Mutating a minibinder against a CRP-like cAMP-binding protein

The target is a CRP-like cAMP-binding protein from Streptosporangiales, or possibly one domain of it: MAAISVTERRALLAAAFPRRFERGTVFIRVGEPAKEAYVVVSGYVKVMAGNPEGNTALLAIRTAGDMVGEFAVLDGGPRSATVQAAGQVVVAAIPADVLHDFLADHPGTARAVQNGVTAKMRESIRHRADLNGVPVNLRLARVLHKLAGCYGRDDAEGLVLAVPLSQADLAALVGATEQSIRRGLAALREQGVITARYRRLIVKDMFRLQTLVDTGPEPPLHERITR

The starting design is an 81-residue helical minibinder: MSLEEYRELTAEEMQDMFKEVFDKYPDNPEMAIEEALNNIQQYTYDPEIQAVYFKALELIKKDLSLINDPEFFRELAKEVQ

The site on the target includes a loop from Pro164 to Ser166, helices bearing Gln167, Glu178, Arg182 and Arg189, and a strand and turn from Ile194 to Leu201. It is rich in arginine. The binder meets it mainly with its first helix, the end of its second and the loop that follows. All mutations are in the binder, and residues numbered above 150 are always the target's.

Structures and outcomes here are computed, not measured, with each effect coming from a comparison of modelled interfaces. Each variant is judged against the parent sequence, the best design up to that point.

What does Met17→Trp/Asn39→Ile/Tyr43→Trp/Thr44→Ala do? Prediction: the variant is far less likely to bind, by the model. No reliable placement on the target emerges. In the parent sequence, Met17, Asn39 and Tyr43 all rest against the target's Tyr198, and Thr44 grazes it. Two bulky tryptophans may crowd this shared surface, but no single mutation can be blamed.

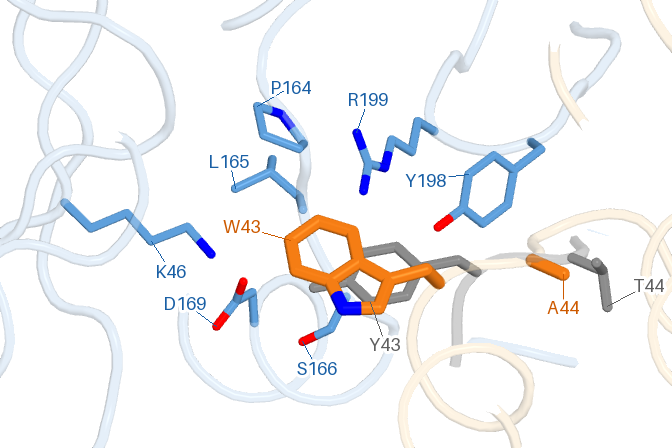
Tyr43→Trp/Thr44→Ala near the target's Pro164, Ser166, Tyr198 and Arg199, with old side chains gray, new ones orange and target residues blue. Dashes in these pictures mark polar contacts in a single prediction; only those that persist from model to model count as bonds in the text.

How does Asp16→Glu, in the first helix, fare? Prediction: binding becomes far less likely in the model. Neither acid holds a steady contact with the target. Elsewhere, the binder's Tyr43 leaves Pro164, and the backbone of its Tyr45 loses a hydrogen bond to Arg189. The contacts do not explain how one extra methylene causes this.

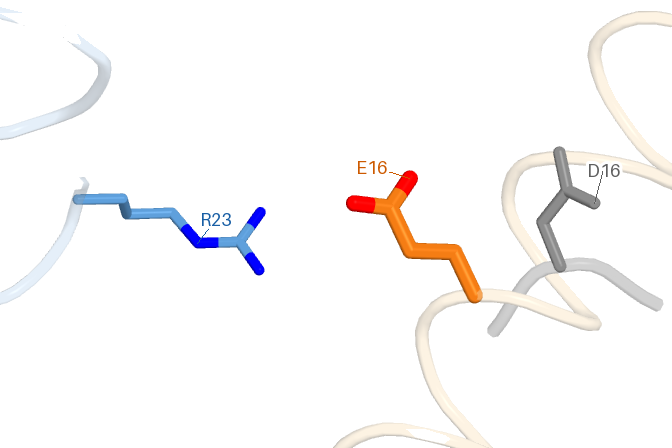
Asp16→Glu with the target's Arg23.

What follows from Leu9→Phe? Prediction: the model makes this variant far less likely to bind. Leu9, on the first helix, lies against the target's Arg197, and with phenylalanine the complex has no dependable arrangement. Arginine's hydrocarbon stem is a good partner for leucine, while a broad, rigid ring may not fit the same space.

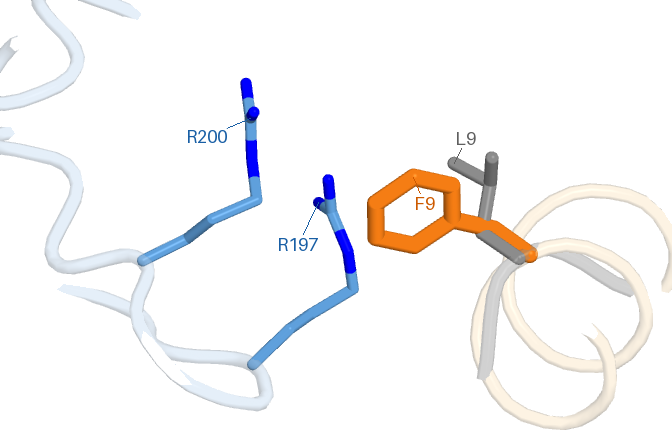
Leu9→Phe, overlaid on the parent's pose, with the target's Arg197 and Arg200.

What happens with Tyr6→Glu/Glu13→Asp/Tyr43→His/Leu59→Glu? Prediction: it is far less likely to bind, by the model, which cannot settle on a position for it. In the parent sequence, Tyr6 touches Arg197 and hydrogen-bonds to the Ala196 backbone, Glu13 forms a salt bridge with Arg197, and Tyr43 spans Pro164 to Ser166, Tyr198 and Arg199. Leu59 has no lasting target contact. Acids might seem suited to a basic site, but aspartate shortens the reach and histidine offers less surface. Their separate effects are unknown.

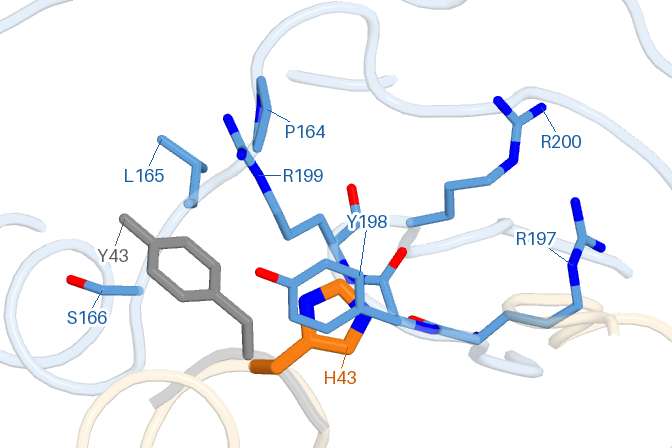
Tyr43→His, overlaid on the parent's pose, with the target's Pro164 to Ser166 and Arg197 to Arg200.

Where does Leu9→Gln/Met17→Trp/Tyr45→Val/Tyr53→Ile lead? Prediction: to a variant far less likely to bind in the model. Its docking is uncertain. The parent's Tyr45 reaches from the loop in among Leu185, Ala196 and Leu201 and hydrogen-bonds to the Leu165 backbone, which short, nonpolar valine could not reproduce. That is a plausible cause, though Leu9 on Arg197, and Met17 and Tyr53 on Tyr198, change too.

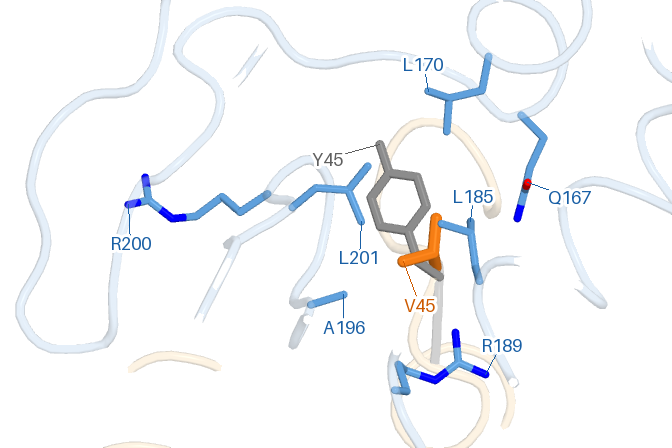
Tyr45→Val, overlaid on the parent's pose, with the target's Leu170, Leu185, Ala196 and Leu201.

What is the effect of Asn28→Asp? Prediction: the variant is more likely to bind, by the model, and becomes the parent sequence. This loop position makes no steady target contact in either form, although the backbone of the binder's Thr44 gains a hydrogen bond to Gln167. Added negative charge may suit the basic site from a distance, but the contacts leave the cause open.

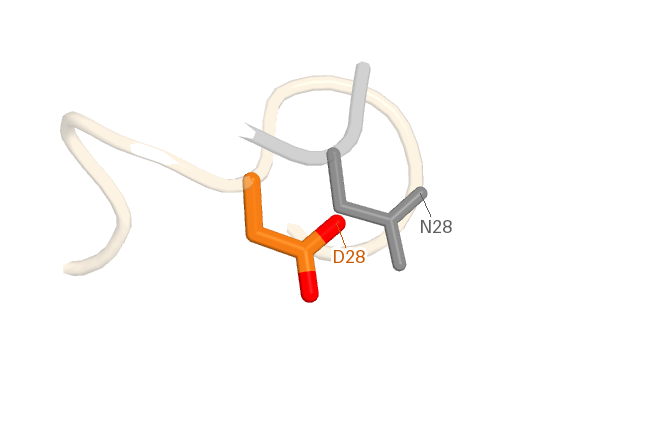
Asn28→Asp, with no target residue close enough to be drawn.

How does the binder respond to Leu9→Met/Glu13→Arg/Met17→Ile/Asp46→Glu? Prediction: modelled binding is far less likely. No trustworthy complex results. Glu13 pairs with both Arg197 and Arg200 in the parent sequence, so arginine there could turn attraction into repulsion. The other mutations alter residues touching Arg197, Tyr198 and Arg189, and may share responsibility.

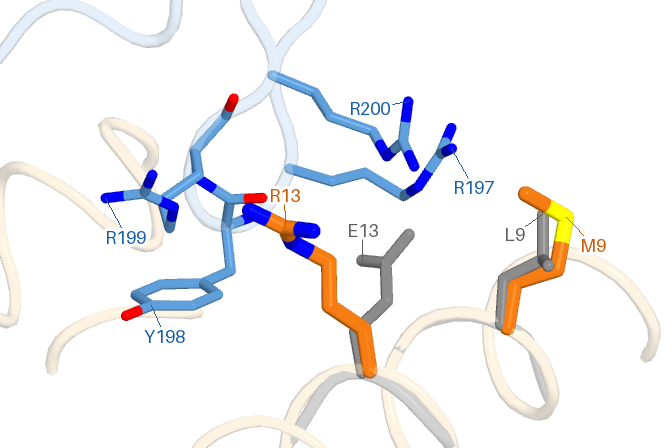
Glu13→Arg/Leu9→Met, overlaid on the parent's pose, with the target's Arg197 to Arg200.

What comes of Thr10→Ala/Asn39→Phe/Gln42→Glu/Tyr43→Asn? Prediction: by the model, this variant is far less likely to bind. It finds no convincing seat on the target. The parent's Gln42 hydrogen-bonds with Ser166, Glu178 and the backbone of Gln167 and Ala168. Glutamate lacks the amide's donor group and would face another acid in Glu178. Asparagine also gives up the ring at 43, while Asn39 on Tyr198 and Thr10 at the edge of Arg197 change as well, so the cause is unresolved.

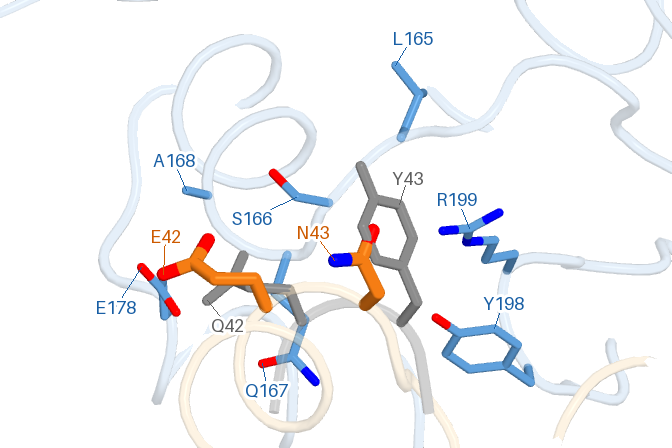
Tyr43→Asn/Gln42→Glu with the target's Ser166 to Ala168, Glu178, Tyr198 and Arg199.

What does Tyr6→Arg bring? Prediction: binding is more likely, by the model, and the mutation joins Asp28 in the parent sequence. Arginine gives up tyrosine's packing on Arg197 but keeps the hydrogen bond to the Ala196 backbone, adding one to Thr195 and a salt bridge with Glu157. Its long, charged side chain apparently profits from an acid at the rim of the site. The binder's Tyr45 also gains contact with Arg200, while Thr44 loses its bond to Gln167.

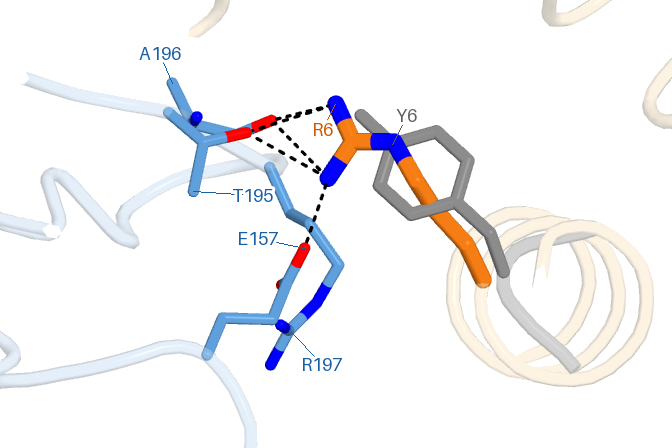
Tyr6→Arg with the target's Glu157, Thr195, Ala196 and Arg197.

How does Thr10→Ile/Asp46→Ile/Pro47→Asp/Leu59→Lys compare? Prediction: the model finds it more likely to bind, and all four mutations are carried forward. Ile10 packs against Arg197, which threonine only brushed. Ile46 keeps the contact with Arg189, extends to Thr195 and Ala196, and hydrogen-bonds through its backbone to Arg182. Asp47, opening the third helix, forms a salt bridge with Arg182, whereas proline just skimmed Arg189. Lys59 makes no steady contact. Added nonpolar packing and a well-placed acid probably outweigh a lost salt bridge from the binder's Glu20 to the target's Arg23 and the approach of the binder's Arg6 to Arg189, though no mutation can be credited alone.

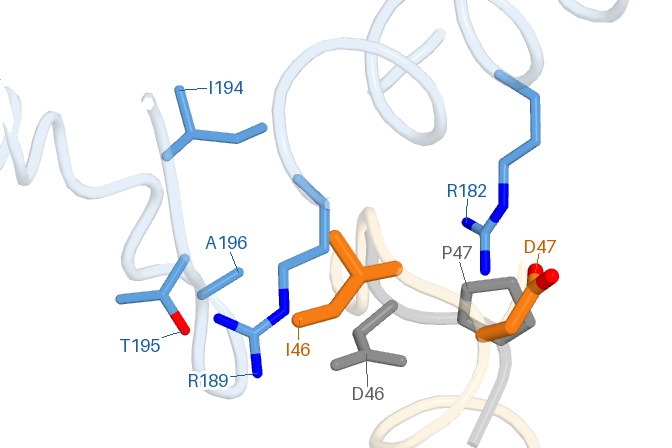
Asp46→Ile/Pro47→Asp with the target's Arg182, Arg189 and Ile194 to Ala196.

What happens on making Tyr45→Trp? Prediction: the variant is less likely to bind, by the model. Tryptophan still lies among Leu165, Leu170, Leu185 and Leu201, but it trades Arg199 and Arg200 for Ser166 and Gln167 and loses the hydrogen bond to the Leu165 backbone. The binder's Tyr43, Ile46 and Gln50 also shed contacts. The pocket seems to suit tyrosine's size and hydroxyl better.

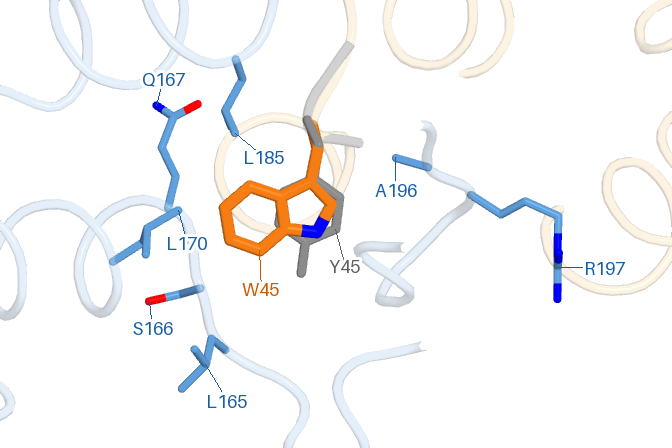
Tyr45→Trp with the target's Leu165 to Gln167, Leu170, Leu185 and Ala196.

What does Tyr43→Gln change? Prediction: binding is less likely in the model. Glutamine keeps the backbone hydrogen bond with Arg199 and still touches that residue and Tyr198, but no longer covers Pro164, Leu165 or Ser166. The binder's Ile46 also slips off Thr195. Tyrosine's broad ring appears to bridge two target loops in a way a slender amide cannot.

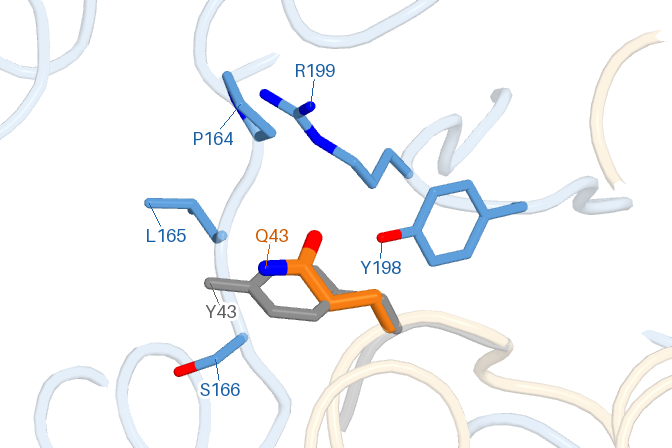
Tyr43→Gln with the target's Pro164 to Ser166, Tyr198 and Arg199.

How does Glu13→Tyr/Met17→Leu/Gln42→Met/Ile49→Val turn out? Prediction: it is far less likely to bind, by the model. The binder cannot be placed with any certainty. Tyrosine cannot make Glu13's salt bridges, and methionine cannot replace Gln42's side-chain hydrogen bonds. Either loss might matter, as might the milder swaps at Met17 and Ile49 beside Tyr198.

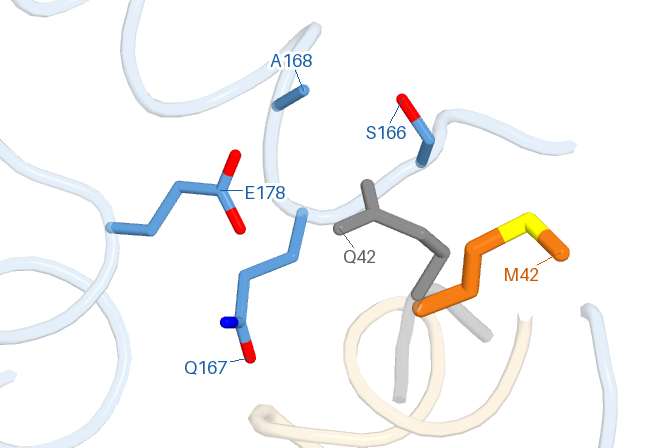
Gln42→Met, overlaid on the parent's pose, with the target's Ser166 to Ala168 and Glu178.

What does Glu13→Arg do on its own? Prediction: the model rates it far less likely to bind. The complex is again poorly defined. An acid paired with Arg197 and Arg200 has become a positive charge, which probably repels them. This mutation alone could account for the earlier variant that contained it, although the parent sequence has since changed.

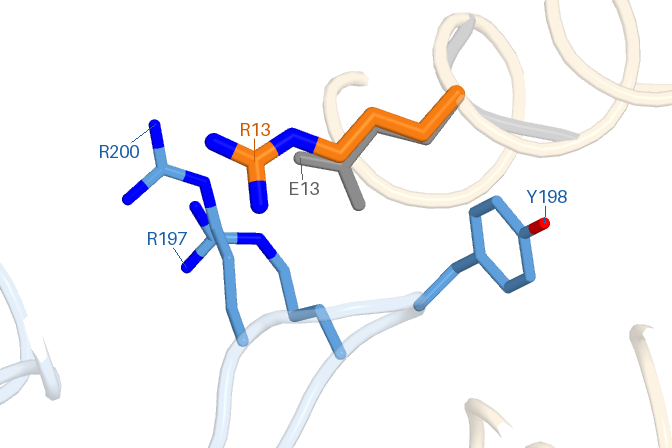
Glu13→Arg, overlaid on the parent's pose, with the target's Arg197, Tyr198 and Arg200.

What results from Ile49→Arg, in the third helix? Prediction: this variant is less likely to bind, by the model. Isoleucine lightly touches Ala196 to Tyr198. Arginine hydrogen-bonds to the Ala196 backbone but brings its charge near Arg189, and the binder's Arg6 loses its bond to Thr195 and its packing on Glu157. Repulsion and the disturbance of Arg6 seem to cost more than some new polar contacts elsewhere repay.

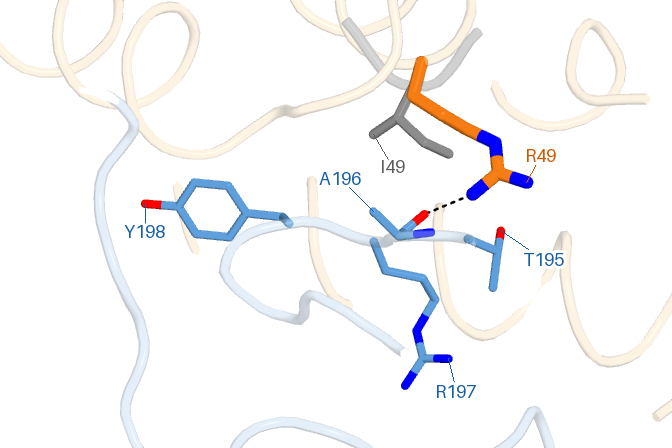
Ile49→Arg with the target's Thr195 to Tyr198.

The best design overall carries Tyr6→Arg/Thr10→Ile/Asn28→Asp/Asp46→Ile/Pro47→Asp/Leu59→Lys. By the model, it is far more likely to bind than the starting design, and its interface is predicted with confidence. Its sequence is: MSLEERRELIAEEMQDMFKEVFDKYPDDPEMAIEEALNNIQQYTYIDEIQAVYFKALEKIKKDLSLINDPEFFRELAKEVQ

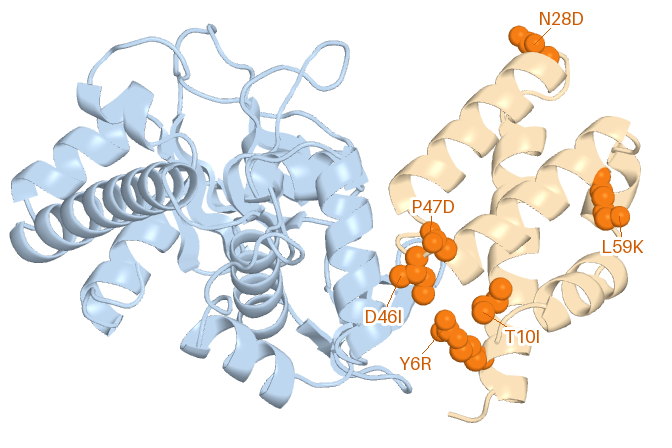
The final complex, with the target pale blue, the binder pale orange and side chains that differ from the start as orange spheres.

What, then, does this target want from a binder? The predictions favor tyrosine at 45, filling the leucine-lined pocket and bonding to the Leu165 backbone, and tyrosine at 43, bridging the Pro164 and Tyr198 loops. They favor glutamate at 13 facing Arg197 and Arg200, leucine at 9 against Arg197, and arginine at 6, within reach of Glu157. Support for the hydrogen-bonding Gln42, the nonpolar Ile10 and Ile46, Asp47 opposite Arg182, and Met17, Asn39 and Tyr53 around Tyr198 comes only from contacts and combined mutations. Away from the interface, the model prefers aspartate at 16 and 28 for unclear reasons. It argues against arginine at 13 or 49, near the target's own arginines, against larger side chains like phenylalanine at 9 and tryptophan at 45, and against giving up the ring at 43.